User: The target is a DUF3219 domain-containing protein from Marinococcus, possibly just one domain of it: MIYIDSRAFQEETLRRYDRTEEGKQLVEFTFLVTHEEYHDVTVLLYENDFNVQVGESEPFQAEILQYSTDTVNLYEPGSRSRYTLALIEKLTEEPQLFG

The starting minibinder is: QPPPPIPGVEILGWRARKKGDLYLLEVRFRARGRYYIDYYLVDPKRRIIEGRRRKDYPPYLFLPYNEISEAVEEIIKDYEQ

Computed backbone of the complex, before any changes:
């Protein structure tokens, strides 16, 4: 189970979960998205800045390194599309400025 | 019954060119008041799309297939001729 901002994704295949040569956490996995899930998944991934947790491991902040999908039209009821996402750890960002 | 569109995304145009057995798809769009150009590699034989991160850009905005399907389907038609 892989969590992106607390949304649970059932991975079909966990292709990679390790650190890059630069020491950044990297996770690559495939999962299915249904017609009913399409909008919420799209809105979630739109931010491209999320908290990622792989199983019970330590969470890390990530952005999309690479993605791919098949050519399934998720506007069709009953459809499911296979997504592949590679998410890479972000460097610590500037502290939030808050008045 | 299409799903609602991604909030704040407006497709401005696209173009594609063949690169060997693959196609490079360029999509121009606006999101949240910003202009973006995304590149995708489209494999029409396997019917797979891969978004391409550019080294000199910040992380791009993820656009799902359904937002670029017109362009992708034209690529597939061109391939199947």

How does it sit?

Model: All structures and binding outcomes here are computed, not measured. Binder strand 4 pairs with the target strand running through Y67 and T69. Binder loops cover the target helix bearing Y38, T42 and Y46, while binder helix 1 meets the target loop from T71 to Y75.

User: What is the expected affinity change for Y to F at binder position 60?

Model: An increase, so this becomes the baseline. The loop tyrosine only grazes target N48. Phenylalanine makes a backbone hydrogen bond there and rests against target I64 and Y67, a hydrophobic patch that may suit a ring without a hydroxyl.

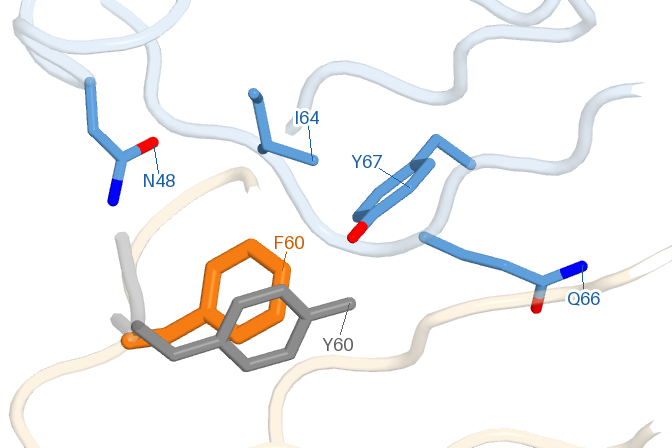
Y to F at position 60 near target I64 and Y67, with the old side chain gray, the new orange and target residues blue. Throughout, dashed lines are the polar contacts of just the one model drawn; the discussion ignores those that don't recur across predictions.

User: Is R to Q at 47, I to R at 48 and F to H at 62 predicted to strengthen or weaken binding?

Model: Predicted to weaken it, so the baseline stays. On strand 4, Q47 keeps its hold on target T71 and R48 adds hydrogen bonds to target S68 and T84. But loop H62 abandons phenylalanine's pocket of target T42, L45, I64, Y67 and Y83, which plausibly outweighs those gains.

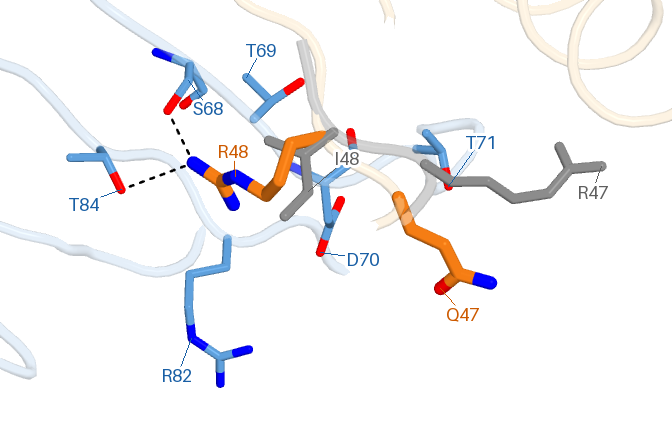
R to Q at 47 and I to R at 48, near target S68, T71 and T84.

User: Does R to H at 47, I to Q at 49 and P to L at 64 give a stronger binder than the baseline?

Model: No, far weaker in prediction, with no reliable placement. Baseline R47 and I49 pair with the target strand, and loop P64 lies against target Y38 and T42. Any of the three edits could be responsible.

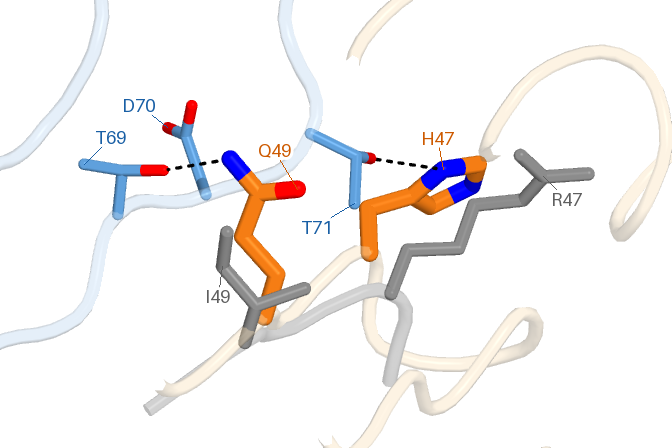
R to H at 47 and I to Q at 49, near target T69 and T71.

User: Can I order R to K at 32 and I to L at 49 without worrying about losing binding?

Model: Binding is predicted to improve, and both edits carry forward. Loop K32 keeps arginine's salt bridge to target E47 and adds a hydrogen bond to the backbone of target Y46. L49 preserves the pairing with target T69. Neither edit can be credited alone.

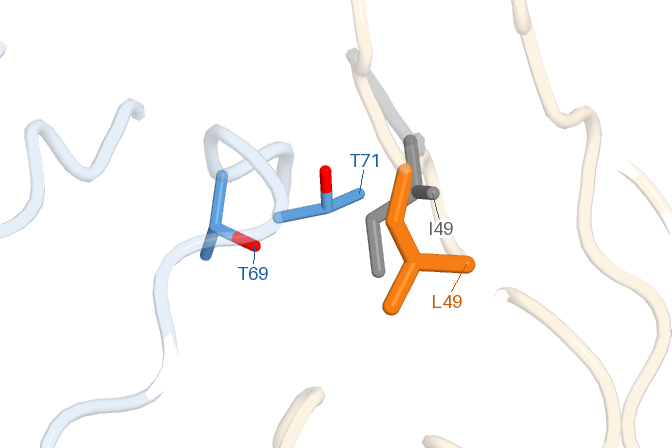
I to L at 49, beside target T69 and T71.

User: Assess whether R to H at 53, P to L at 64 and E to L at 73 is likely to gain or lose affinity.

Model: Predicted to lose a great deal, so the baseline stands. The binder shifts. Loop H53 gives up arginine's salt bridge to target E63 and backbone pairing with target L65, while L64 loses target T42. Position 73 hardly participates either way.

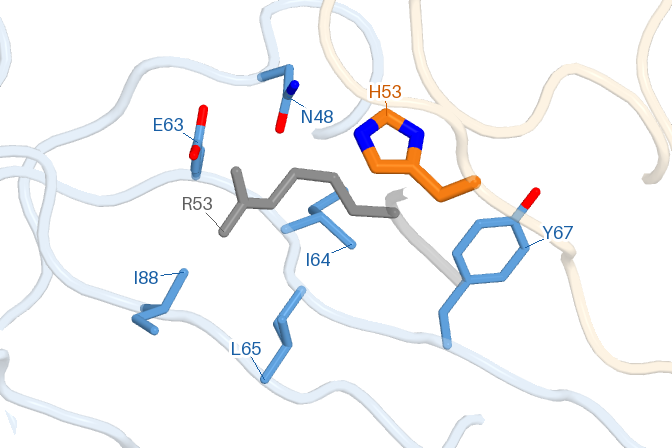
R to H at 53, near target E63, I64 and L65.

User: What does I to V at 6 with L to H at 63 do to affinity?

Model: The prediction reduces it, so neither is kept. Both loop positions retain their contacts, 6 with target T42 and Y46, and 63 with target Y67. Binder A31 and K32 lose touch with target Y46, so the cost may be indirect.

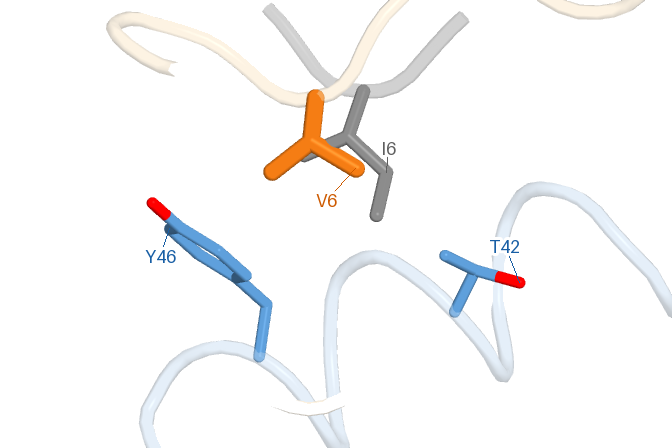
I to V at 6, beside target T42 and Y46.

User: What is the expected affinity change for G to T at 8 and R to S at 53?

Model: An increase, giving a new baseline. Serine trades the salt bridge to target E63 for hydrogen bonds to the backbone of target I64 and L65, suggesting the bridge is dispensable. Loop position 8 goes from brushing target Y46 to no lasting contact.

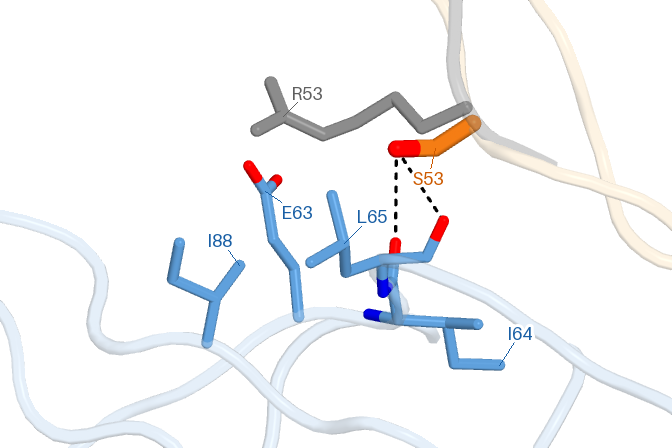
R to S at 53, near target E63, I64 and L65.

User: Is G to S at 13, D to R at 38 and S to K at 53 predicted to strengthen or weaken binding?

Model: Predicted to strengthen it, and all three carry forward. K53 drops serine's side-chain hydrogen bonds but lies along target E63 and L65, keeping the backbone pairing. Strand positions 13 and 38 stay off the interface, though they could contribute indirectly.

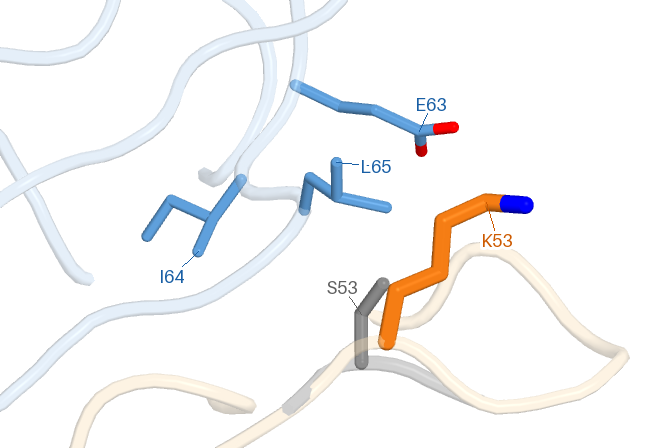
S to K at 53, beside target E63 and L65.

User: Does N to F at 66 give a stronger binder than the baseline?

Model: No, the two are predicted to be about equivalent, so asparagine stays. This helix residue loses its hydrogen bonds to target N73 and L74 but still touches target Y38 and Y75. Aromatic packing may make up the difference.

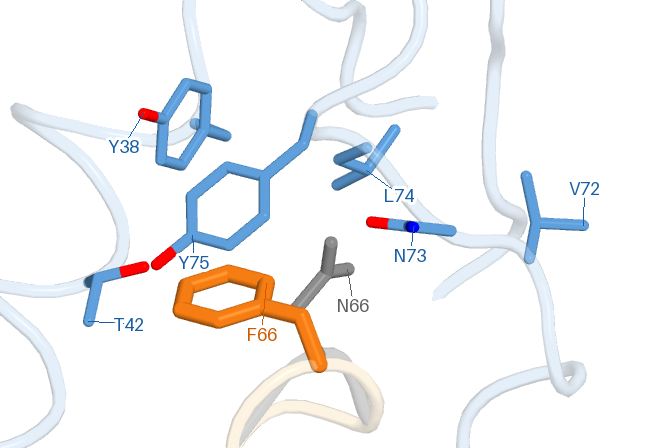
N to F at 66, among target Y38, N73, L74 and Y75.

User: Can I order P to K at 7, Y to S at 57 and V to I at 72 without risking binding?

Model: The model expects binding to improve, making this the baseline. In the loops, K7 loses proline's contact with target Y46, and S57 largely withdraws from target E63. Helix I72 touches target T71, as valine does. These contacts don't explain the gain.

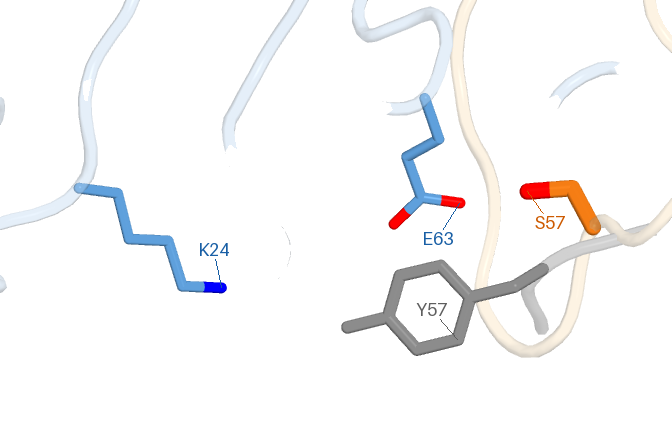
Y to S at 57, near target K24 and E63.

User: Assess whether I to L at 48, E to D at 50 and F to Y at 62 gains or loses affinity.

Model: A heavy predicted loss, with no dependable bound structure, so the baseline holds. There, I48 touches target D70, E50 hydrogen-bonds to target Q66, and F62 fills its pocket. Aspartate may fall short, or the pocket may disfavor a hydroxyl.

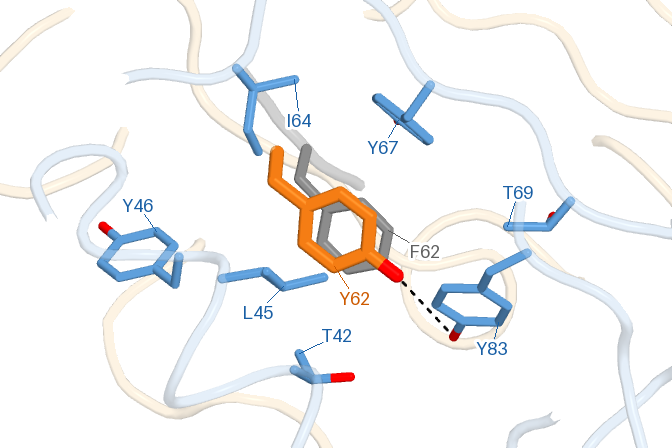
F to Y at 62, among target L45, Y46, Y67 and Y83.

User: What does R to Q at 47, G to Q at 51 and F to N at 60 do to affinity?

Model: It sharply reduces predicted affinity and leaves the placement uncertain, so none is kept. Q47 retains its contacts in an earlier trial, making the others likelier causes. Glutamine could crowd G51's pairing with target Y67, and asparagine removes the ring now resting on target Y46.

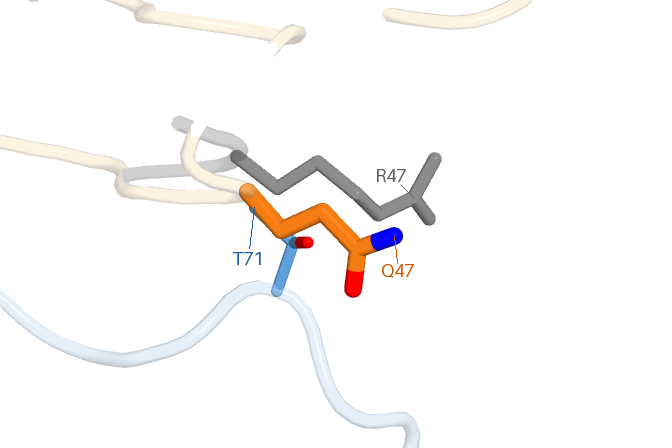
R to Q at 47, beside target T71.

User: What is the expected affinity change for K to W at 53 and F to W at 62?

Model: A large decrease, and the baseline remains. No convincing complex emerges. Tryptophan may be too bulky for F62's pocket, for K53's place beside target L65, or both.

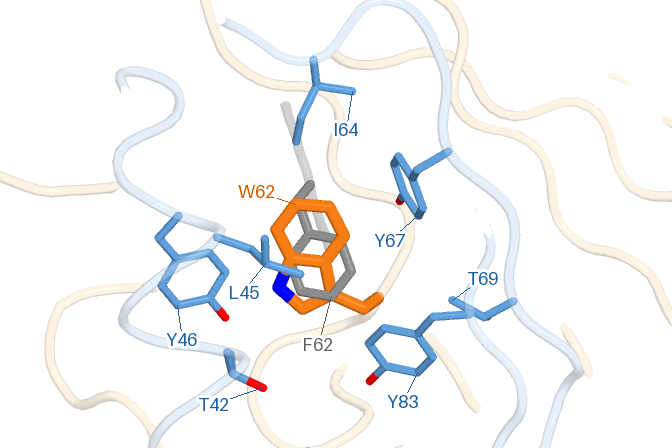
F to W at 62, overlaid on the earlier design's pose near target L45, Y67 and Y83.

User: Is E to F at 50, F to I at 60 and L to K at 63 predicted to strengthen or weaken binding?

Model: Predicted to weaken it greatly, with no settled placement, so these are dropped. The edits remove E50's hydrogen-bonding group at target Q66 and F60's ring at target Y46, and add charge where L63's backbone bonds to target Y67. Their effects can't be separated.

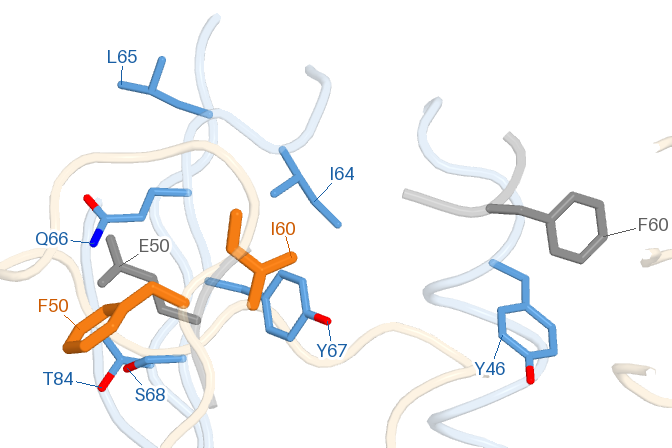
E to F at 50 and F to I at 60, overlaid on the earlier pose near target Y46 and Q66.

User: Does R to K at 47, E to K at 50 and F to D at 62 give a stronger binder than the baseline?

Model: No, it is modelled as far weaker and cannot be placed reliably. K47 is a mild swap beside target T71, but K50 reverses the charge beside target Q66, and D62 would bury a charge in a largely hydrophobic pocket, which is probably costly.

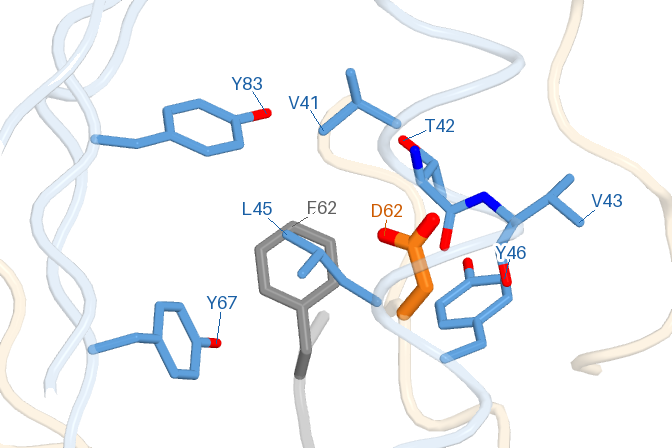
F to D at 62, overlaid on the earlier pose near target L45, Y67 and Y83.

User: Can I order K to F at 53 without worrying about losing binding?

Model: No, predicted binding drops steeply, so lysine stays. The backbone still pairs with target L65, but the side chain leaves target E63 and L65 for I64 and Y67. With arginine, serine and lysine all accommodated, this strand edge seems to prefer polar, nonaromatic residues.

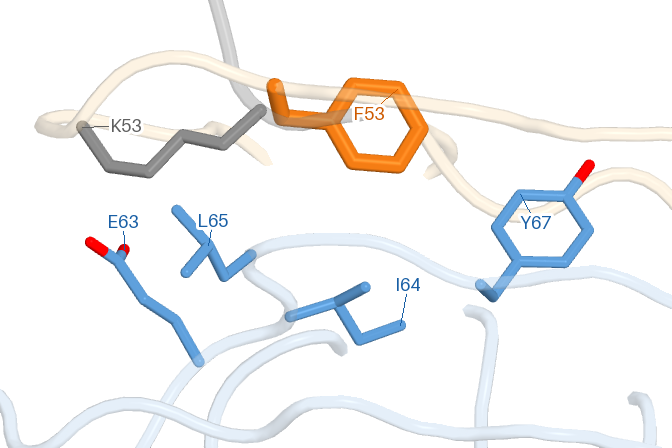
K to F at 53, among target E63, I64, L65 and Y67.

User: Assess whether V to I at 9, Y to Q at 65 and I to H at 72 gains or loses affinity.

Model: It is predicted to lose much, leaving the baseline unchanged. Loop I9 and helix H72 keep their partners, target Y46 and T71. Helix Q65 swaps tyrosine's packing along target T71 to N73 for hydrogen bonds to target V72, S81 and Y83. Binder F60 and F62 also lose contacts with target Y46, so the new bonds apparently don't compensate.

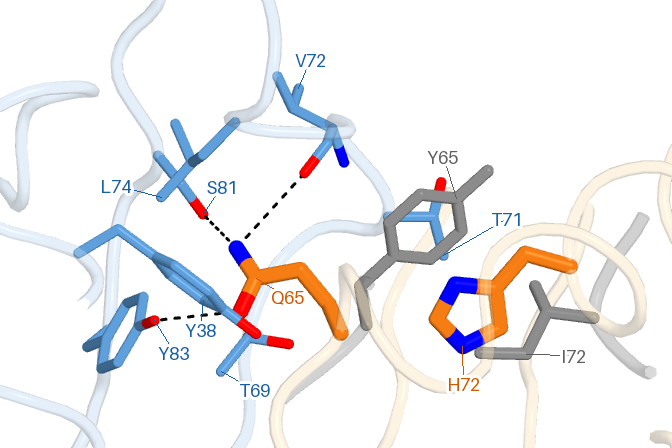
Y to Q at 65 and I to H at 72, near target T71, V72, S81 and Y83.

User: What does P to T at 58, F to Y at 60 and F to A at 62 do to affinity?

Model: The prediction cuts it severely, with no trustworthy placement, so these are discarded. Alanine would leave F62's pocket mostly empty, Y60 undoes a favorable edit, and threonine may loosen the loop where P58's backbone bonds to target N48.

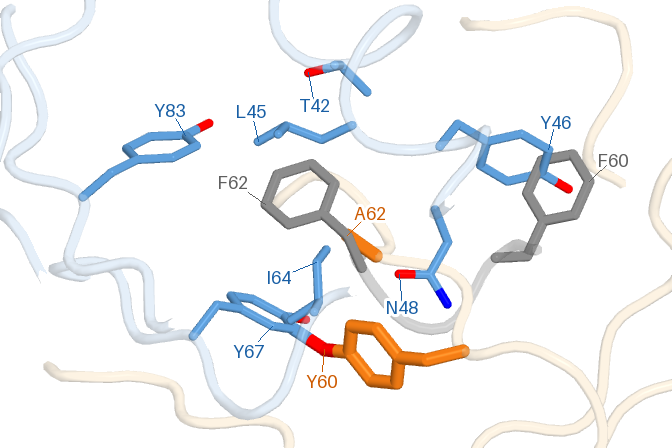
F to Y at 60 and F to A at 62, near target L45, Y46 and Y67.

User: Which design is best overall?

Model: The baseline from the trial at positions 7, 57 and 72, predicted to bind far better than the start, with a confidently modelled interface: QPPPPIKTVEILSWRARKKGDLYLLEVRFRAKGRYYIRYYLVDPKRRILEGRKRKDSPPFLFLPYNEISEAIEEIIKDYEQ

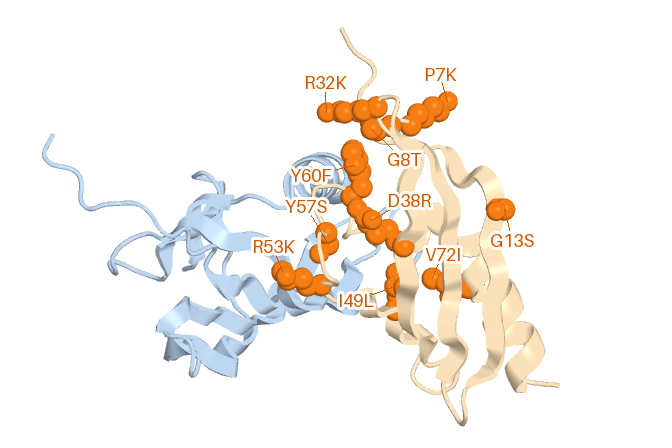
The final complex, with the target pale blue, the binder pale orange and side chains differing from the start as orange spheres.

User: What does this target want from a binder?

Model: The predictions favor backbone pairing from binder positions 47, 49, 51 and 53 to target T71, T69, Y67 and L65. They favor keeping small G51, hydrogen-bonding E50, and a polar residue such as lysine at 53.

Beside that strand, they favor hydrophobic cover: phenylalanine at 60 against target Y46, phenylalanine at 62 between the target's helix and strands, P64 on the helix, and Y65 along the target loop. Position 66 accepts asparagine or phenylalanine.

They argue against aromatic residues at 53, tyrosine at 60, and trading packing for extra hydrogen bonds. Every replacement of F62 or E50 fares worse, though always alongside other edits, so the importance of each remains an inference.